# Side-chain recognition in a minibinder for TonB

The target was the energy transducer TonB from Parvibaculum sp.

Target sequence: PRNAPAFRLASPAPMPPVEAPSAPSISAETRAAGIRAYGSLVWRRIAERKPKGIHLPGTAYVNFALTDEGAIAAIRVARSSGNPELDAMALRTIEAAAPFDPPPPGLTSQDLVFEIPFNFR

Starting minibinder: NVILGEDGAEVEKEVVSLLKENYGDNFSTLAAKGEAVKNEKDKEKRKEAYEEFRKYAEEFIKYIEKSSKKGSKEKAEFRKTLVYFFMSKVAQFQ

Computed backbone of the complex, before any changes:
């Protein structure tokens, strides 16, 4: 029934002993990595929605904020590409990618402010 | 503020280090399956390797959920986010 015997999910060895009862708090390093990892996931969803086959010079920098549920709370062109059509496409692409997957909990609103350089090169 | 679109290689290294620190050999197994996908040059074999990786990753997510204590749900959600990120990097190779 299952695929080749090379894979045995039921005994990846050893779901081994749970770590000893440890402090429940998340380290600052893990928190920072989680924010960047979430941002990378957000970026990939935007990249999937980017129109293809367009070649324009310039880069628009778009600033946007997400709610703790992954919806866009605010969005603006922080620095224009110099081309209003590129700027508009950037906004539309990001809006079409929303809503995003919910971020991990416990983040502040400042943790959920992103900036993306948007270009067609 | 988080600047998006930068090369994710540094983030991936950091994520791998943190997951290995927290989960040891359980994560090392997942990471090895991810490397098998990245290194497989044959398209059909790479698809098979990816499916094995994906299934193991989903079980790893369940392991994170089962191994978390009450009151540490937030920690588990962060760790799951790291795993989802790692999965997305491997998915780029299929």
């Amino acid at each position: 029934p299952r695929n080749a015997p090379a894979f045995r999910l039921a005994s990846p060895a050893p779901m081994p002993p749970v770590e000893a009862p440890s402090a429940p708090s998340i380290s600052a390093e893990t928190r920072a990595a989680g924010i960047r990892a979430y941002g990378s996931l957000v970026w990939r969803r935007i990249a999937e929605r980017k129109p293809k086959g367009i070649h324009l010079p310039g880069t628009a920098y778009v600033n946007f904020a997400l709610t703790d549920e992954g919806a866009i709370a605010a969005i603006r062109v922080a620095r224009s590409s110099g081309n209003p059509e590129l700027d508009a496409m950037a906004l539309r692409t990001i809006e079409a990618a929303a809503p995003f997957d919910p971020p991990p909990p416990g983040l502040t609103s400042q943790d959920l402010v992103f900036e993306i350089p948007f270009n067609f090169r | 503020n988080v600047i998006l679109g930068e090369d994710g290689a540094e983030v991936e290294k950091e994520v791998v280090s943190l997951l290995k620190e927290n989960y040891g050999d359980n994560f090392s197994t997942l990471a090895a399956k991810g490397e098998a996908v990245k290194n497989e040059k044959d398209k059909e074999k790479r698809k098979e390797a990816y499916e094995e990786f994906r299934k193991y990753a989903e079980e790893f997510i369940k392991y994170i959920e089962k191994s978390s204590k009450k009151g540490s749900k937030e920690k588990a959600e962060f760790r799951k986010t790291l795993v989802y990120f790692f999965m997305s990097k491997v998915a780029q190779f299929q």

All structures and outcomes here reflect a model's predictions of the interface, not laboratory measurements.

## Candidate 1

The binder mutations Thr29Gln/Glu52Asn/Glu74Lys were predicted to weaken binding relative to the starting design, the initial reference. Gln29 gained a hydrogen bond to the target's Phe7 backbone, Lys74 still rested on target Pro105, and position 52 stayed unengaged. However, binder Phe78 and Leu82 lost their packing against target Leu107 and Ala33, respectively, which may have outweighed the new contacts.

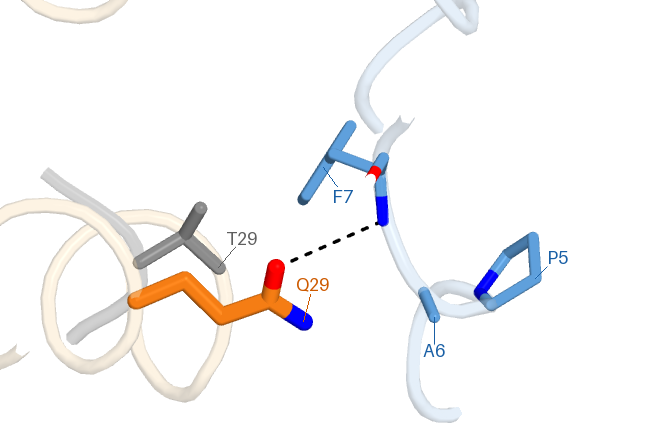
Thr29Gln beside target Pro5, Ala6 and Phe7, with the old side chain gray, the new one orange and target residues blue. These views use one predicted model apiece and draw its polar contacts as dashes; the description keeps to bonds found in a majority of the models.

## Candidate 2

With Val2Ala/Glu14Ile/Phe85Met, predicted affinity decreased sharply, and no reliable complex emerged. In the reference, Val2 had packed against target Phe114, Glu14 had formed a salt bridge with target Arg36, and Phe85 had covered target Ala37 and Ser40. Lost nonpolar surface, lost charge pairing or both could have been responsible.

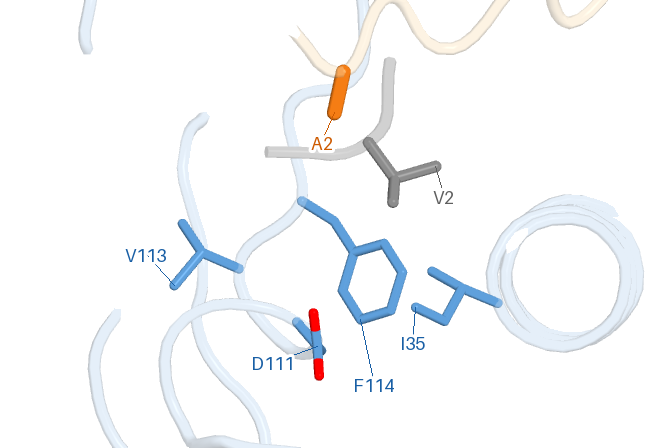
Val2Ala near target Val113 and Phe114, on the reference pose.

## Candidate 3

Gly5Arg/Glu52Arg/Leu82His was predicted to bind more weakly. His82, in the binder's fourth helix, kept leucine's contact with target Ala33 and added hydrogen bonds to the target backbone at Thr30 and Gly34. Neither arginine found a steady partner, and binder Glu74 left target Pro105. The added bonds may not have repaid the cost of removing water from histidine.

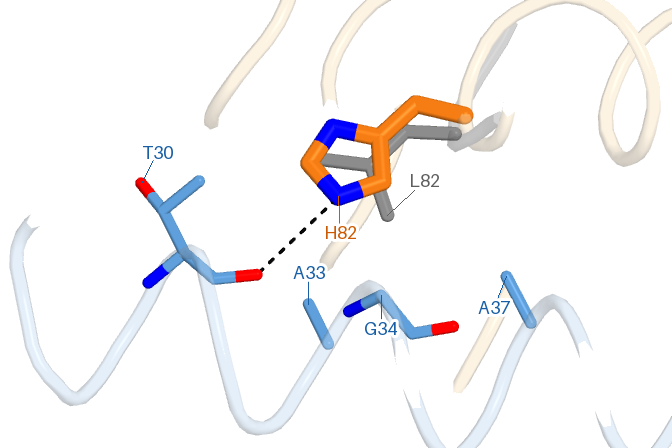
Leu82His beside target Thr30, Ala33 and Gly34.

## Candidate 4

The modelled interface improved with Val2Asn/Glu59Gln/Thr81Val, which became the reference. Like valine, Asn2 paired its backbone with the target strand at Val113 and Glu115, but it also hydrogen-bonded to the target backbone at Asp111 and Val113. Val81 replaced a hydroxyl with a methyl, adding target Ala37 to its contacts with Tyr38 and Pro104. Position 59 remained outside the interface. Either gain could have helped.

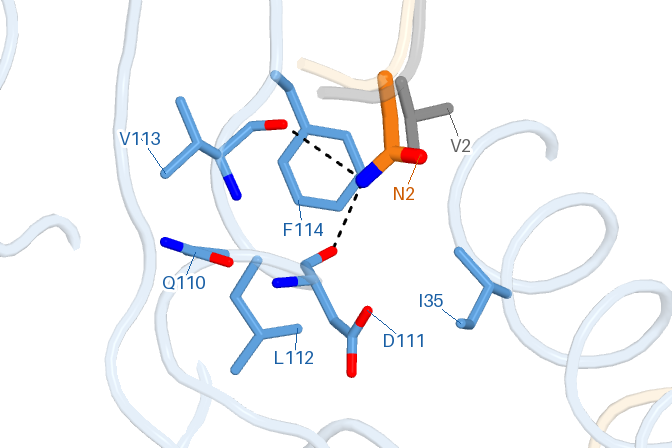
Val2Asn beside target Asp111, Val113 and Phe114.

## Candidate 5

Phe78Glu/Leu82Ser/Tyr84Thr was predicted to weaken binding greatly, leaving the binder's placement uncertain. Phe78 had nestled among target Ile26, Arg31, Gly34, Pro104 and Leu107, a largely nonpolar site that probably suited a carboxylate poorly. Also removed were Leu82, which had met target Ala33, and Tyr84, which had grazed target Leu41.

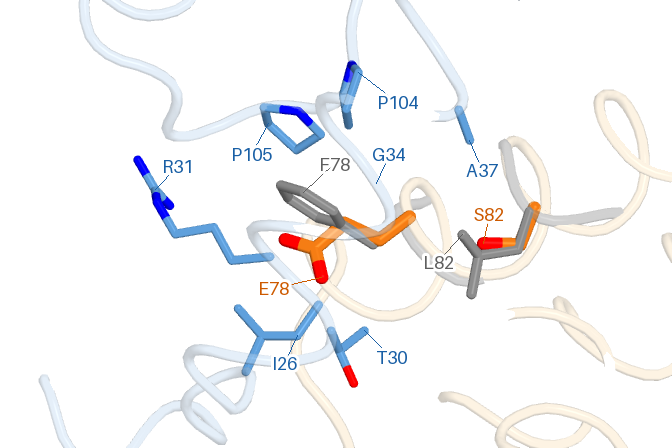
Phe78Glu and Leu82Ser near target Ile26, Gly34 and Pro104, on the reference pose.

## Candidate 6

Predicted affinity decreased for Leu4Met/Leu18Asp/Gly71Met. Met4 retained all of leucine's partners, including target Trp43, Phe64 and Phe114, while Met71 found none. Position 18 moved from target Glu29 to Thr30, perhaps because the new aspartate was repelled. The binder shifted, and its Glu14 lost the salt bridge to target Arg36.

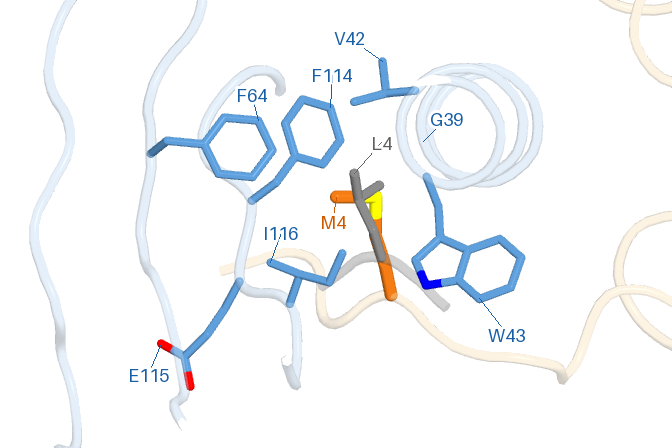
Leu4Met among target Trp43, Phe64, Phe114 and Ile116.

## Candidate 7

Although chemically conservative, Leu18Ile/Phe78Ile/Tyr84Phe was predicted to bind far more weakly and could not be placed reliably. Leu18 and Tyr84 had each met only one target residue, Glu29 and Leu41, respectively. The broadly engaged Phe78 was the likelier loss, since branched isoleucine cannot reproduce a flat ring.

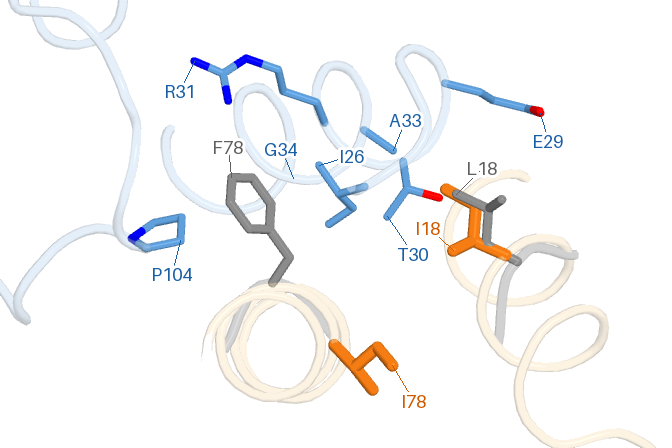
Phe78Ile and Leu18Ile near target Ile26, Glu29 and Pro104, on the reference pose.

## Candidate 8

The modelled interface deteriorated severely with Glu6Ala/Val81Ser/Phe85Tyr, and no dependable arrangement was found. Glu6 had lain against target Trp43, while Val81 and Phe85 had both covered target Ala37. Placing two hydroxyls against this part of the target helix may have been costly.

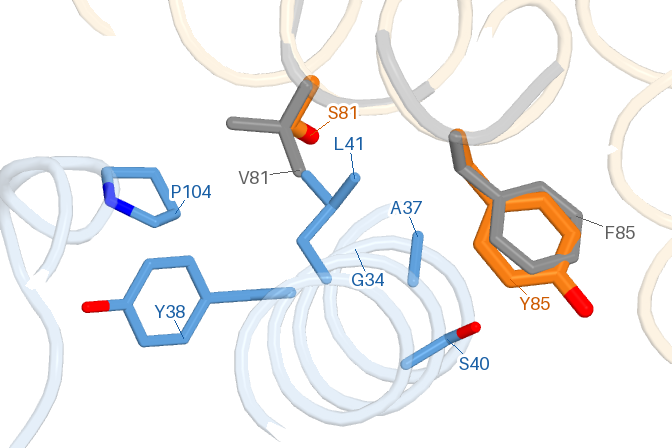
Val81Ser and Phe85Tyr near target Ala37, Tyr38 and Ser40, on the reference pose.

## Candidate 9

Val11Thr/Thr29Gln/Gln92Glu was predicted to bind more tightly and was carried forward as the reference. In the binder's first helix, Thr11 kept valine's packing against target Arg36, added a hydrogen bond to it and reached target Ala37 as the binder shifted. Gln29 made no lasting contact, and Glu92 only brushed target Arg44, which glutamine had packed against. Threonine, valine-shaped but polar, offered the most plausible explanation, though it was not tested alone.

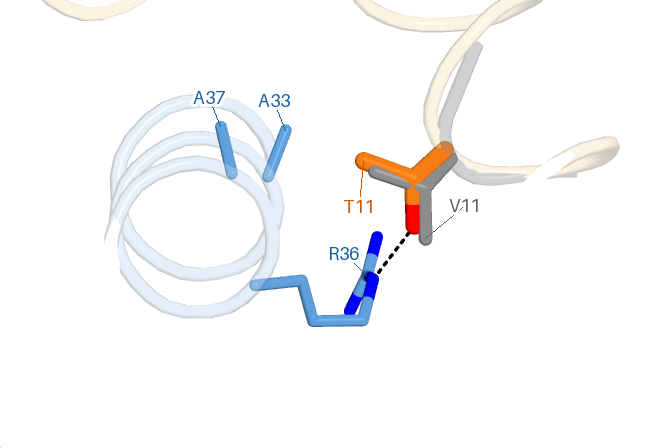
Val11Thr beside target Ala33, Arg36 and Ala37.

## Candidate 10

For Ile3Arg/Ser17Arg/Tyr84Asp, predicted affinity decreased steeply, with no trustworthy binding geometry. Ile3 had packed against target Glu115, Ser17 had been free, and Tyr84 had only skimmed target Leu41. These sparse contacts did not explain so large an effect.

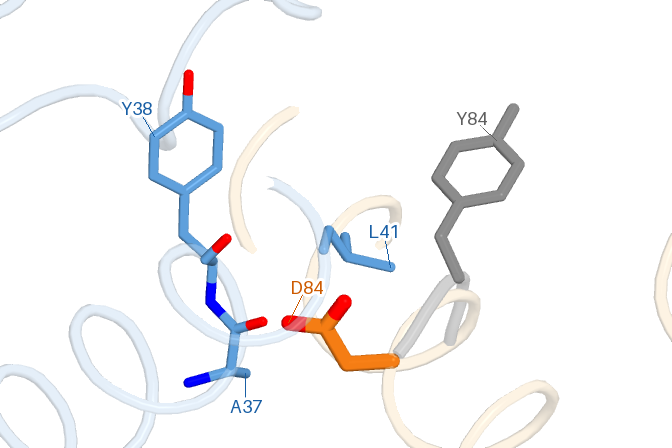
Tyr84Asp near target Ala37, Tyr38 and Leu41, on the reference pose.

## Candidate 11

Ser17Arg/Glu74Lys/Phe78Ile was predicted to weaken binding substantially. Arg17 gained a salt bridge to target Glu29, and Lys74 stayed on target Pro105. Ile78 still touched target Ile26 and Pro104 but missed Thr30 and Gly34, suggesting an underfilled site. The binder also moved, breaking the hydrogen bond from its Thr11 to target Arg36.

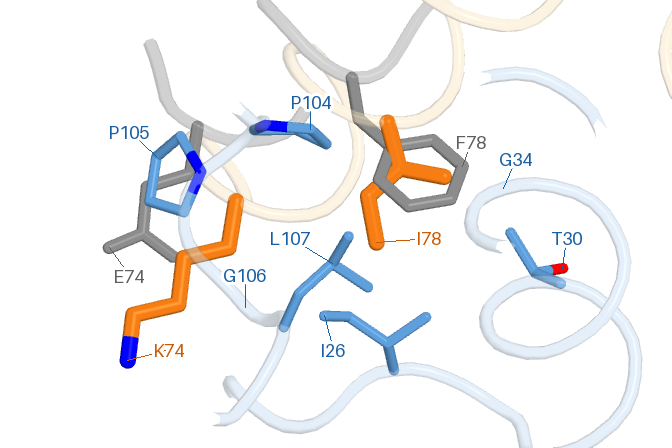
Phe78Ile and Glu74Lys beside target Ile26, Pro104 and Pro105.

## Candidate 12

Leu4Tyr/Glu52Lys/Phe78Glu was predicted to bind much more weakly, and its position on the target was unresolved. Glu52 had made no steady contact, but Leu4 had sat among target Gly39, Trp43, Phe64, Phe114 and Ile116. Tyrosine may have crowded that pocket, while Glu78 again brought charge to the nonpolar site by target Ile26.

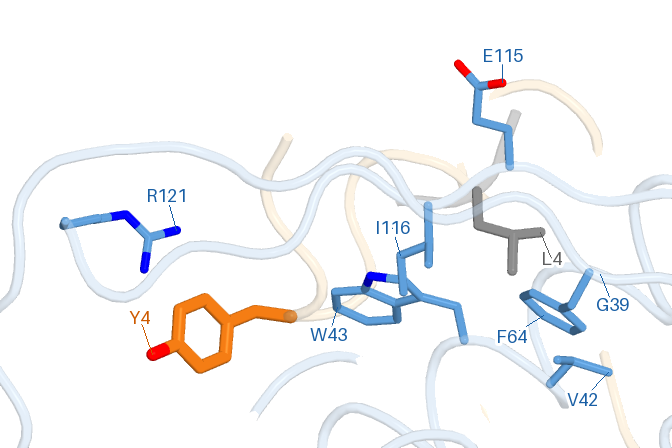
Leu4Tyr near target Trp43, Phe64 and Ile116, on the reference pose.

## Candidate 13

With Leu4Ile/Gly5Lys/Lys75Leu, the modelled interface deteriorated. Ile4 preserved leucine's contacts and added target Val42, while Lys5, like glycine, only grazed target Trp43. Leu75 gave up lysine's salt bridge to target Glu19, and a shift cost binder Thr11 its hydrogen bond to target Arg36. These polar losses were the more evident liabilities.

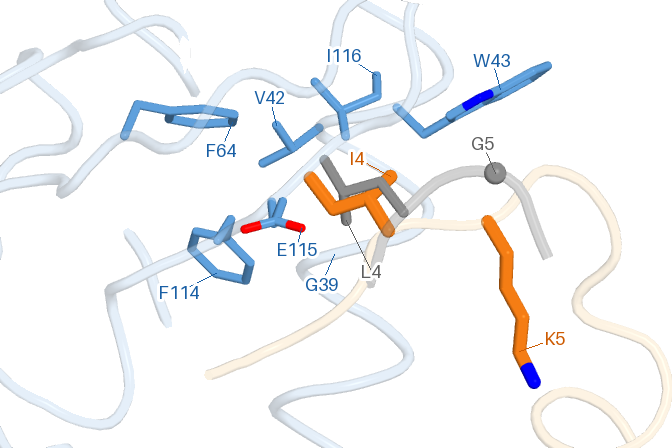
Leu4Ile and Gly5Lys beside target Val42, Trp43 and Phe114.

## Candidate 14

A large decrease in predicted affinity followed Leu4Met/Glu48Lys/Glu77Phe, which yielded no convincing complex. Glu48 had been unengaged, and Glu77 had packed against target Pro105. Because methionine had fitted the pocket at position 4 in candidate 6, the other mutations may have contributed, but the contacts left the cause open.

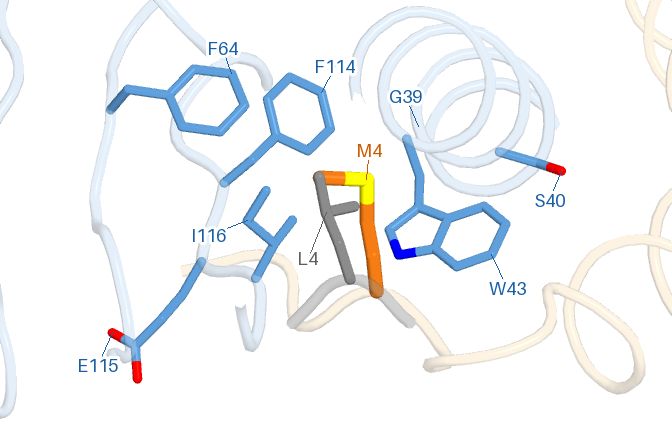
Leu4Met near target Trp43, Phe64 and Phe114.

## Candidate 15

Asn2Tyr/Asn26Asp/Glu92Phe was predicted to weaken binding. Tyr2 maintained the backbone pairing but lost asparagine's additional hydrogen bonds to target Asp111 and Val113 and its packing against target Ile35. Positions 26 and 92 gave up only faint contacts with target Arg8 and Arg44, so position 2 seemed the likeliest cause.

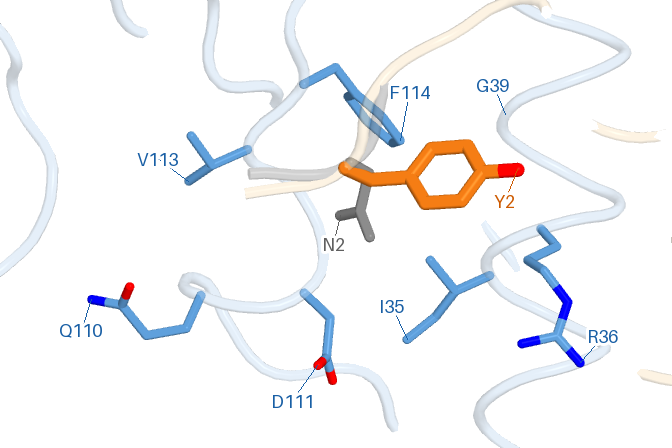
Asn2Tyr beside target Ile35, Asp111 and Val113.

## Candidate 16

The modelled interface deteriorated markedly with Asn26Phe/Tyr63Ile/Lys89Asp, leaving no well-defined complex. Asn26 had been marginal and Lys89 unengaged, but Tyr63, in the binder's third helix, had packed against target Met15. Aromatic rings pair well with methionine, and isoleucine may have been a poor substitute.

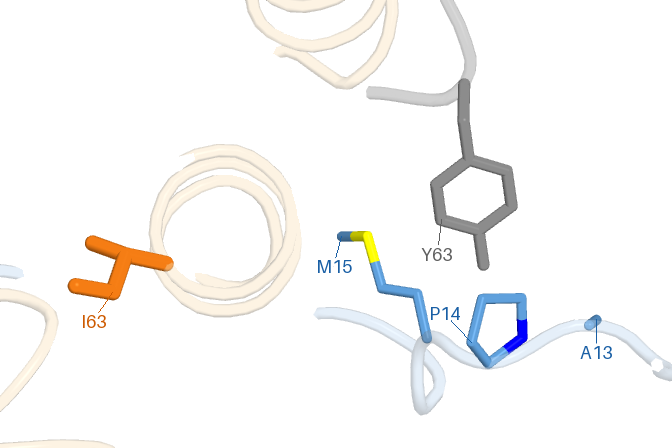
Tyr63Ile near target Pro14 and Met15, on the reference pose.

## Candidate 17

Val15Ala/Tyr23His/Phe78His was predicted to bind far more weakly and gave no credible placement. Val15 had lightly touched target Ala37, Tyr23 had packed against target Met15, and Phe78 had filled the site between target Ile26 and Pro104. Histidine's smaller, more polar ring probably served one or both of these aromatic positions less well.

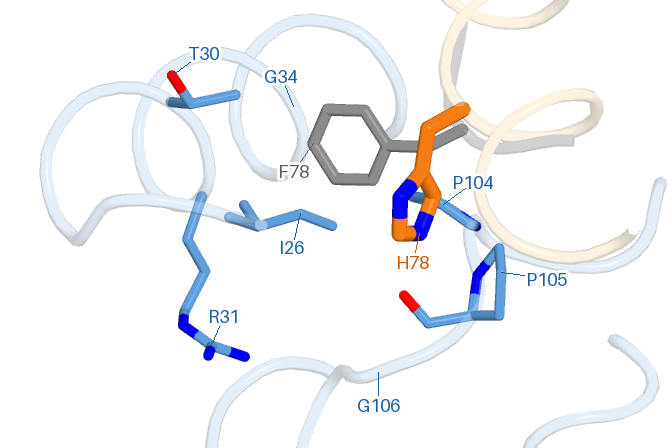
Phe78His near target Ile26, Gly34 and Pro104, on the reference pose.

## What the predictions favored

Candidate 9 was the best design, combining Val2Asn/Glu59Gln/Thr81Val with Val11Thr/Thr29Gln/Gln92Glu. It was predicted to bind far more tightly than the starting design, with a confidently modelled interface.

Final sequence: NNILGEDGAETEKEVVSLLKENYGDNFSQLAAKGEAVKNEKDKEKRKEAYEEFRKYAEQFIKYIEKSSKKGSKEKAEFRKVLVYFFMSKVAEFQ

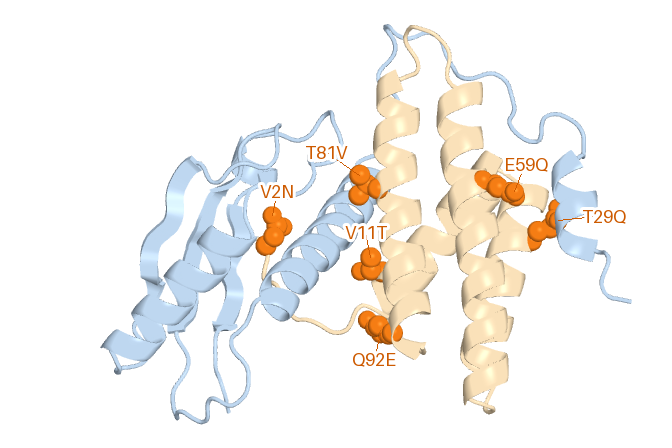
The final complex, with the target pale blue, the binder pale orange and side chains differing from the start as orange spheres.

Since mutations always came in threes, individual preferences remained inferences. The predictions favored two hydrophobic anchors on the binder: Leu4 in the pocket lined by target Trp43, Phe64 and Phe114, and Phe78 between target Ile26 and Pro104. Every candidate replacing either fared worse, although methionine and isoleucine could occupy the first site. Binder Val81 and Phe85 extended the nonpolar cover along the target helix, and Tyr23 and Tyr63 supplied rings against target Met15.

Around these anchors, the favored polar groups had specific partners: binder Asn2 bonding to the target backbone at Asp111 and Val113, Thr11 and Glu14 engaging target Arg36, and Lys75 pairing with target Glu19. The predictions argued against a charged, polar or smaller residue at binder position 78, a bulky ring at 2 or 4, extra hydroxyls at 81 and 85, and new polar contacts gained at the expense of existing packing.